The binder, a nanobody, covers a patch of loops and short helices on a fucolectin tachylectin-4 pentraxin-1 domain-containing protein from Euteleosteomorpha. One part of this surface offers aromatic rings and small polar groups; another mixes charged side chains with two adjacent cysteines. All structures and shifts in binding described here come from computation, not experiment.

Target sequence: FLFLYFFFLNVSYTGYPLPNVALKGEATQSSTLSFATASKAIDGRRNSFYSDGFCSHTAKDETNPWWRVDLQRSFTITAVKVTNRGDCCAERLDGAEIRIGNSLENNGNNNPRCASISHINAGKTYTFQCDGGSMEGRFVNVFLPGQKKTLTLCEVEVYAAPQNGNQNPR

Starting nanobody: EVQLVESGGGLVQPGGSLRLSCAASGYTFGIILMGWYRQAPGKGREFVAAINRGGKTFYADSVKGRFTISRDNSKNTVYLQMNSLRAEDTAVYYCAAEDPRSSVDLYWGQGTQVTVSS

Modelled complex:
């Protein structure tokens, strides 16, 4: 009874968001507008007001802008959450791709695709589970292909499968 | 369609103070941020300070504690109070404004020279 309930919670617990591993990561992006550095998207807050300093932002009208977090080691990534800006311009994120892998070739944008972002409503957080299931990766990119693109991210959260305690952090 | 006019630059001794002003005119409804950048000879433009419509301020690390940005709520005018000036602060200071729907990154003023020399 209690074991079954606890065991059922353990299964649910493995399905629940584990600690956001992006919080200890190192973020970079293709360019930076004003004060809106890449690290603003991994500060642990889903505040969607860019002008309040809570969002990363590339230069406007850039070709193929990107944002990346280096998780510092490889994880089995089960979900990525993305919070879009809420003060304007929600359509700018449309067509972005979440890419996950271990390569920095083309700034990590050539890593396998986890998901496409068709649209995130202004100020909202959407959860993306990778199209083919969980993916191994050290780098998580939000890549916005095309000309005259502008990439704004107010939070990116990365959730991974539990570790069995036998990690080799190299 | 948005014009920015700076004033208040000049020559000052190290340790001195200057107050820069920037007035915005034209189609200012969409402006969400105003601020200051500077460009020293032979260098690129660097962010100095910004203020949003609600009065929240942002500063480059190199100016924190010495510079204060403020705005007049009744005007589209921002001020940069520059205290404890150093030779390294010598630059052309540009007012900047951001409208998120504009195709340009920032609207820019003409610049005002600040020279800190002993």
């Amino acid at each position: 009874f209690l074991f079954l309930y606890f065991f059922f919670l353990n299964v649910s617990y493995t399905g629940y968001p584990l600690p956001n591993v992006a919080l200890k990561g190192e973020a970079t992006q293709s360019s930076t507008l004003s004060f809106a550095t890449a690290s603003k998207a991994i500060d642990g807050r889903r505040n969607s007001f860019y002008s309040d300093g809570f969002c990363s932002h590339t230069a406007k009208d850039e070709t193929n802008p990107w944002w990346r977090v280096d998780l510092q080691r490889s994880f089995t990534i089960t979900a990525v959450k993305v919070t879009n800006r809420g003060d304007c311009c929600a359509e700018r994120l449309d067509g972005a791709e979440i890419r996950i892998g271990n390569s920095l070739e083309n700034n990590g944008n050539n890593n396998p695709r986890c998901a496409s972002i068709s649209h995130i409503n202004a100020g909202k957080t959407y959860t993306f589970q990778c199209d083919g299931g969980s993916m191994e990766g050290r780098f998580v990119n939000v890549f916005l292909p095309g000309q005259k693109k502008t990439l704004t991210l107010c939070e990116v959260e990365v959730y991974a499968a539990p570790q069995n305690g036998n990690q080799n952090p190299r | 369609e948005v014009q920015l006019v700076e004033s208040g630059g000049g020559l000052v001794q190290p340790g001195g103070s200057l107050r820069l002003s920037c007035a915005a005119s034209g189609y200012t409804f969409g402006i969400i941020l105003m601020g200051w950048y500077r460009q020293a000879p032979g260098k690129g433009r660097e962010f100095v300070a910004a203020i949003n419509r609600g009065g929240k301020t942002f500063y480059a690390d190199s100016v924190k504690g010495r510079f204060t940005i403020s705005r007049d709520n009744s005007k589209n005018t921002v001020y940069l109070q520059m205290n404890s000036l150093r030779a390294e602060d010598t630059a052309v200071y540009y007012c900047a404004a951001e409208d998120p729907r504009s195709s340009v990154d920032l609207y820019w003023g003409q610049g005002t020279q600040v020279t800190v020399s002993s």

Residues are numbered sequentially along each chain, not by an antibody scheme. At the start, the nanobody's CDR1, CDR2 and framework F47 gather around target F35, Y50, S51 and D52, while CDR3 reaches from target L33, Y50 and K60 to C88, C89, E91 and R92. Changes are always in the binder, and the starting design is the first running best.

## Trial 1: E98W

E98, in CDR3, lies against target Y50 and hydrogen-bonds to it. With tryptophan here, the design ranks far lower, and no reliable bound structure emerges. The large ring probably fits poorly in a site suited to a slimmer, polar side chain.

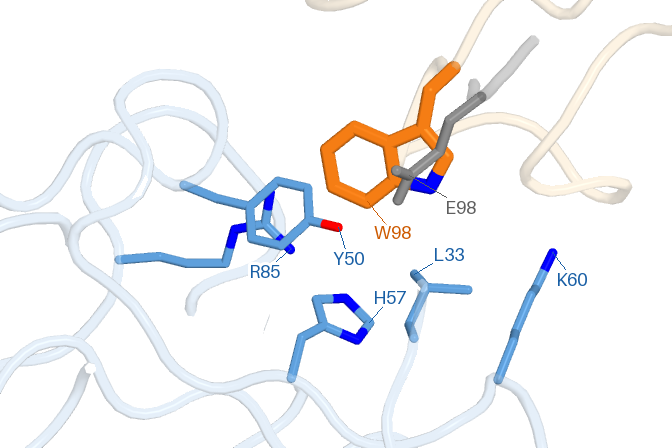
E98W near target L33, Y50 and K60, with the old side chain gray, the new one orange and target residues blue. Dashes in these pictures mark polar contacts in a single prediction; only those that persist from model to model count as bonds in the text.

## Trial 2: L33I+P100D+S103P

Binder L33, in CDR1, touches target F35, Y50 and S51. In CDR3, P100 rests on target C88 and bonds to R92 through its backbone, while S103 grazes target D61.

The variant is predicted to bind better and becomes the running best. I33 keeps the leucine's partners, P103 stays peripheral, and binder R101 gains contact with target C88. D100 retains the proline's contacts and adds a salt bridge to target R85, a plausible source of the gain, though the three changes cannot be separated.

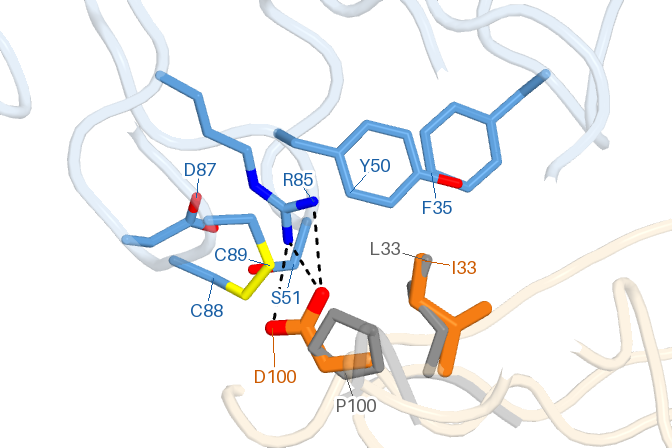
P100D and L33I with target F35, Y50, R85 and C88.

## Trial 3: N52S+E98Q+D100Q

N52, in CDR2, hydrogen-bonds to target D52 and the S51 backbone. E98 bonds to target Y50, and D100 pairs with target R85.

Together the changes are predicted to destabilize the complex greatly. The shorter S52 loses both hydrogen bonds. Q98 still bonds to Y50, while Q100 trades the salt bridge for a hydrogen bond to the target's D87 backbone. The lost bonds and the two lost charges could all contribute.

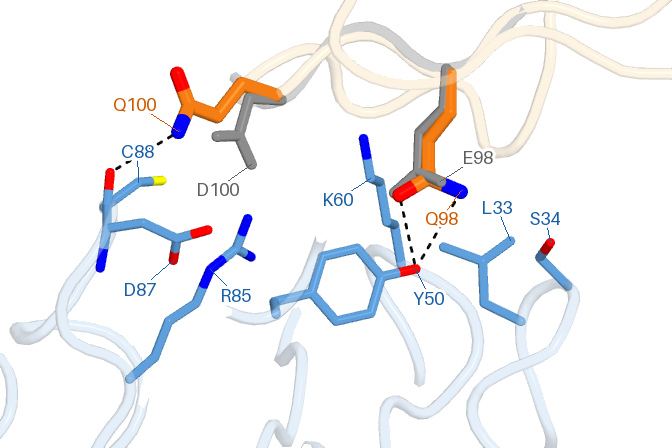
D100Q and E98Q with target Y50, R85 and D87.

## Trial 4: L106N

L106, late in CDR3, leans on target L33. Asparagine in its place ranks far higher and joins the running best.

N106 hardly reaches that leucine, but other contacts shift. E98 now packs against target L33 instead of Y50, keeps its Y50 hydrogen bond and adds one to target S34. The D100 backbone gains a bond to target K60. Giving up one hydrophobic contact seems to let the loop settle more favorably.

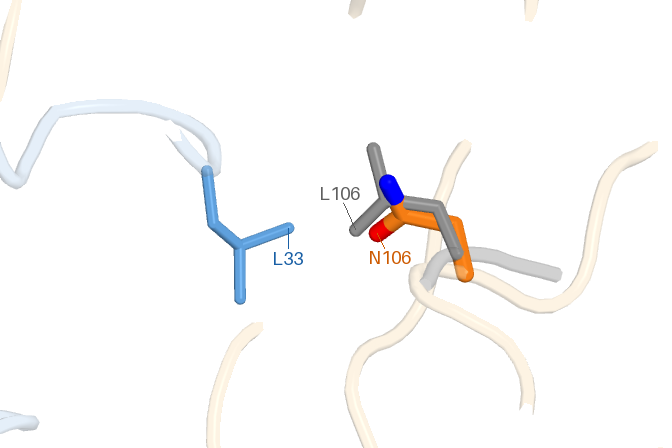
L106N beside target L33.

## Trial 5: A50V+D105G+N106L

A50, in CDR2, touches target F35. D105 lies against target L33 and A59 and hydrogen-bonds to the K60 backbone, while N106 skims target L33.

This combination is predicted to bind worse. V50 still meets F35 and L106 regains its packing, but G105 keeps only a backbone bond to K60, and binder D100 and S102 lose theirs. Undoing trial 4 probably costs something, and removing the aspartate may add to it.

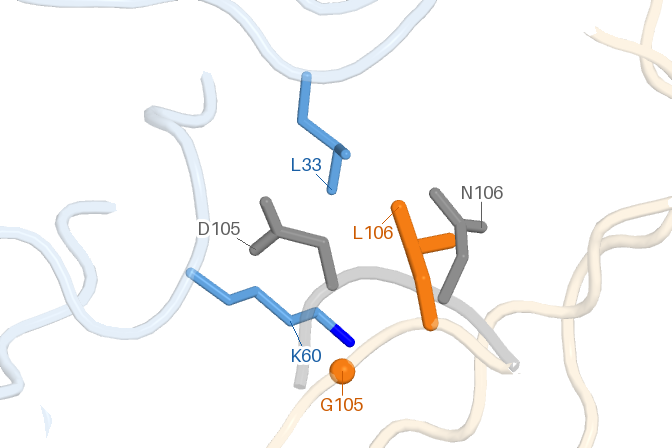
D105G and N106L near target L33 and K60, with the old binder laid onto the new pose.

## Trial 6: I33F+E98R+P103Y

I33 sits against target F35 and S51, E98 bonds to target S34 and Y50, and P103 brushes target K60 and D61.

The design ranks far lower, and its placement on the target is too uncertain to read contacts from. All three side chains grow, and position 98 reverses charge. Crowding there would echo trial 1, but no single change can be blamed.

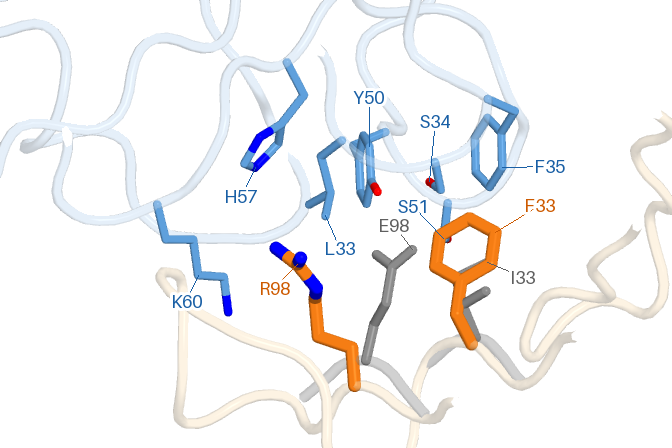
E98R and I33F near target S34, F35 and Y50, with the variant laid onto the earlier design's pose.

## Trial 7: F29L+D99E+V104I

F29, in CDR1, has no consistent target partner. D99 bonds to target K60 through its backbone, and V104 only grazes that lysine.

The changes are predicted to stabilize the complex, and all three enter the running best. Each new residue behaves much like the old one, so the contacts do not explain the gain.

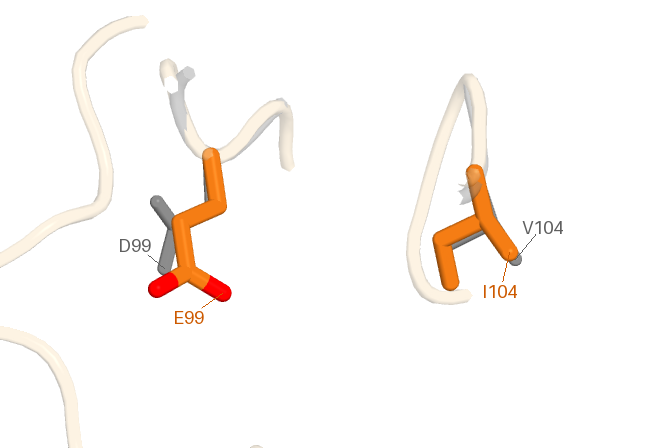
D99E and V104I, with no target residue close enough to draw.

## Trial 8: I104L

I104 makes only glancing contact with target K60. Leucine ranks about the same and is not kept. L104 forms a backbone hydrogen bond to K60, evidently with little net benefit.

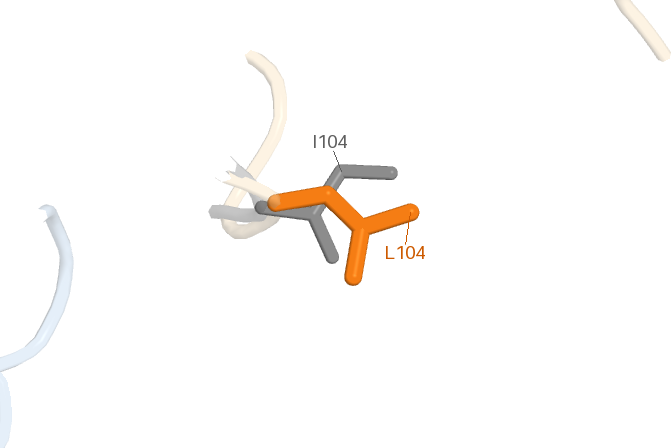
I104L, with no target residue close enough to draw.

## Trial 9: D100P+R101Y+I104V

D100 forms a salt bridge with target R85. R101 forms another with target E91 and lies across C88 and C89, while I104 skims target K60.

Predicted binding is worse. P100 preserves the backbone bonds and Y101 the cysteine packing, but both salt bridges disappear. This suggests that matching the target's charges matters beyond simply covering this patch.

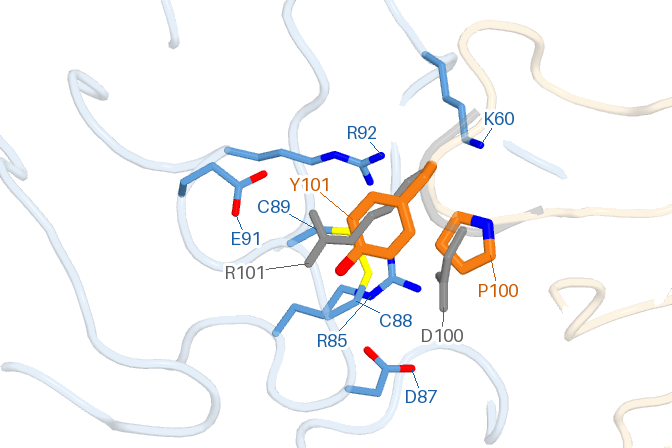
D100P and R101Y with target R85, C88, C89 and E91.

## Trial 10: F58R+R101W+P103E

F58, in CDR2, covers target F35, D52 and G53. R101 pairs with target E91, and P103 sits at the edge of target K60 and D61.

The variant ranks far lower and yields no trustworthy model of the complex. Losing the aromatic partner of F35 and the positive partner of E91 are both reasonable explanations, though neither is tested alone.

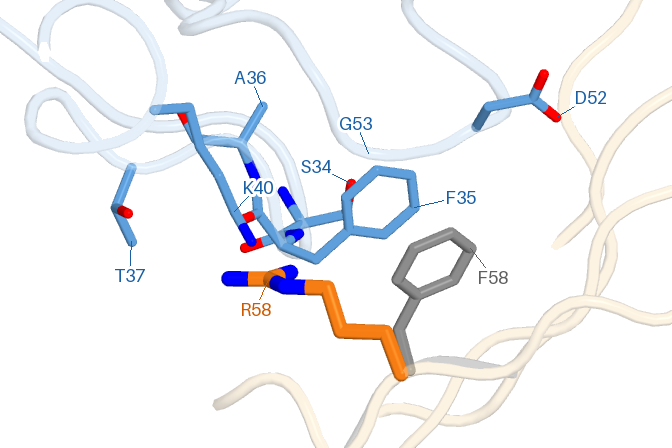
F58R near target F35, D52 and G53, with the variant laid onto the earlier design's pose.

## Trial 11: I33L+G54D+R101Y

I33 contacts target F35, Y50 and S51. G54, in CDR2, has no regular partner, and R101 bridges to target E91.

The set is predicted to destabilize the complex. Binder L33 keeps the same partners, but D54 brings a negative charge close to target D52, and Y101 offers E91 only a hydrogen bond. Repulsion and the lost salt bridge are the likely costs.

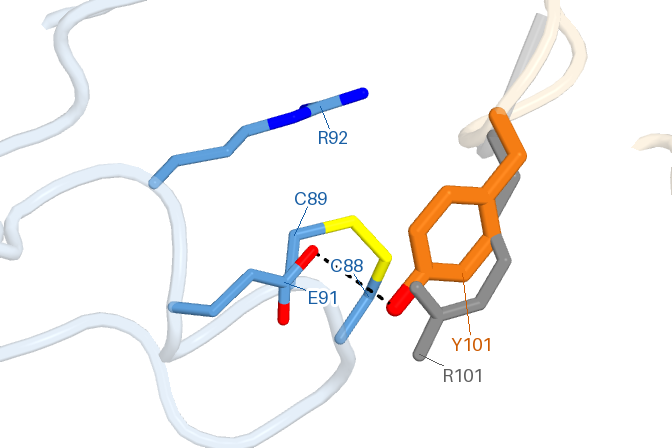
R101Y with target C88, C89, E91 and R92.

## Trial 12: P103A

P103 lightly touches target K60 and D61. With alanine, the ranking is essentially unchanged, and the running best keeps proline. A103 makes the same faint contacts, so the proline ring appears dispensable.

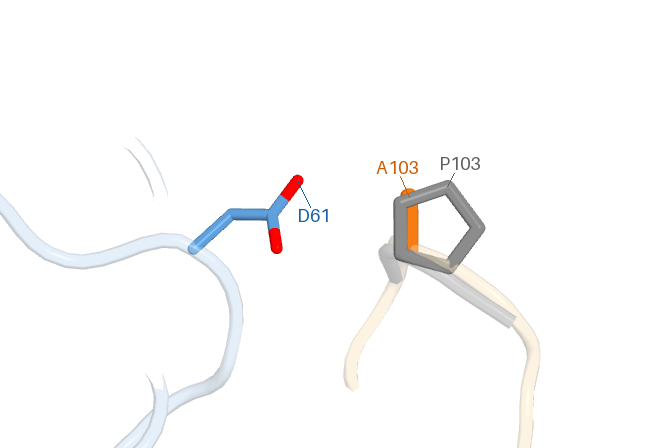
P103A beside target D61.

## Trial 13: I104E

I104 lies at the fringe of target K60. Glutamate is predicted to bind about as well and is not carried forward. E104 bonds to K60 through its backbone but forms no salt bridge, and binder R101 now sits near the like charge of target R92. Position 104 seems fairly indifferent to side-chain chemistry.

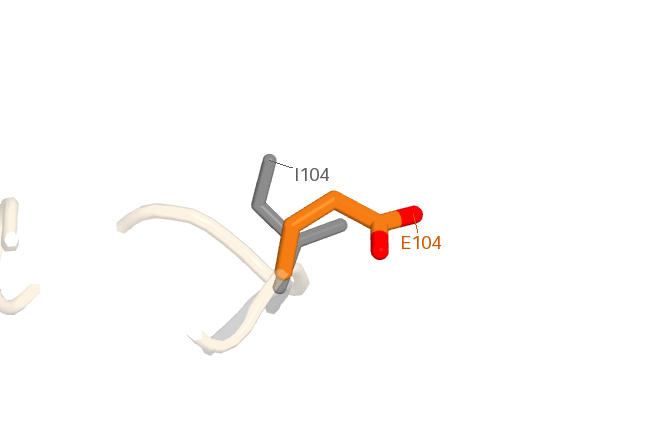
I104E, with no target residue close enough to draw.

## Trial 14: E98T+I104L+D105N

E98 touches target L33 and bonds to S34 and Y50. I104 grazes target K60, and D105 contacts target L33, A59 and the K60 backbone.

The result ranks far lower. T98 loses both hydrogen bonds, N105 scarcely meets K60, and binder E99 and D100 lose their backbone bonds to that lysine. New contacts, including a salt bridge from D100 to target R92, do not compensate. Since I104L alone makes little difference, the other two changes are the likelier causes.

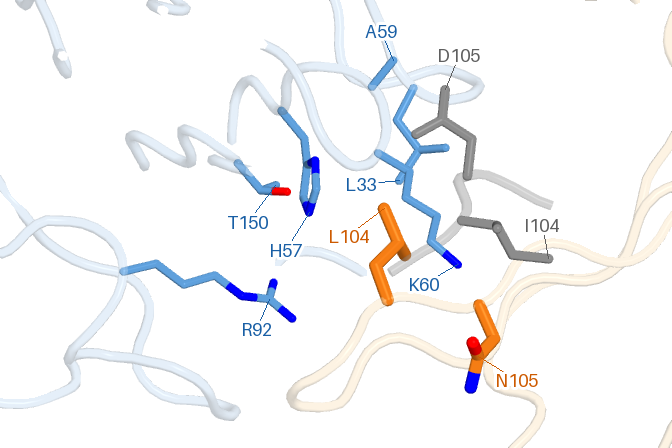
I104L and D105N near target L33, A59 and K60, with the old binder laid onto the new pose.

## Trial 15: G54D+I104V+D105G

G54 has no lasting target contact, I104 brushes target K60, and D105 engages target L33, A59 and K60.

This variant is predicted to bind worse. D54 again approaches target D52, V104 drifts out of contact, and G105 hardly touches K60. Binder S102 also loses its bond to K60. Charge repulsion and a less anchored CDR3 may both be responsible.

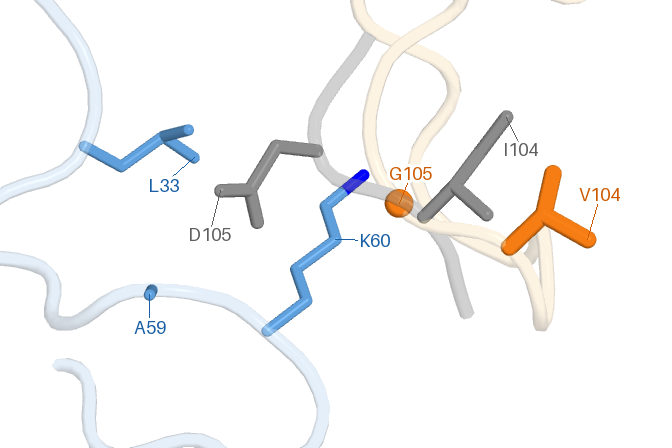
D105G and I104V near target L33, A59 and K60.

## What this target wants from a binder

The best design comes from trial 7. It carries F29L+L33I+D99E+P100D+S103P+V104I+L106N and ranks far higher than the start, with a confidently predicted interface.

Final nanobody: EVQLVESGGGLVQPGGSLRLSCAASGYTLGIIIMGWYRQAPGKGREFVAAINRGGKTFYADSVKGRFTISRDNSKNTVYLQMNSLRAEDTAVYYCAAEEDRSPIDNYWGQGTQVTVSS

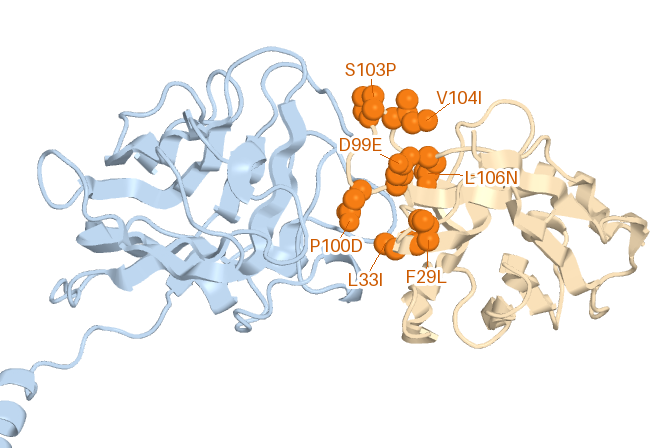
The final complex, with the target pale blue, the binder pale orange and side chains that differ from the start as orange spheres.

The predictions favor nonpolar side chains around target F35 and Y50, supplied by binder I32, I33, F47, A50 and F58, alongside hydrogen bonds from N52 and K56 to the target's S51–D52 segment. In CDR3, they favor glutamate at 98 for target S34 and Y50, aspartate at 100 for target R85, and arginine at 101 for target E91. Target K60 is held by the CDR3 backbone and by D105. Asparagine in place of leucine at 106 is the clearest single gain, while 103 and 104 tolerate some variety.

They disfavor bulk at 98 and, on evidence from combined changes only, an acid at 54 near target D52, or the loss of N52, F58, D105 or the charges at 100 and 101.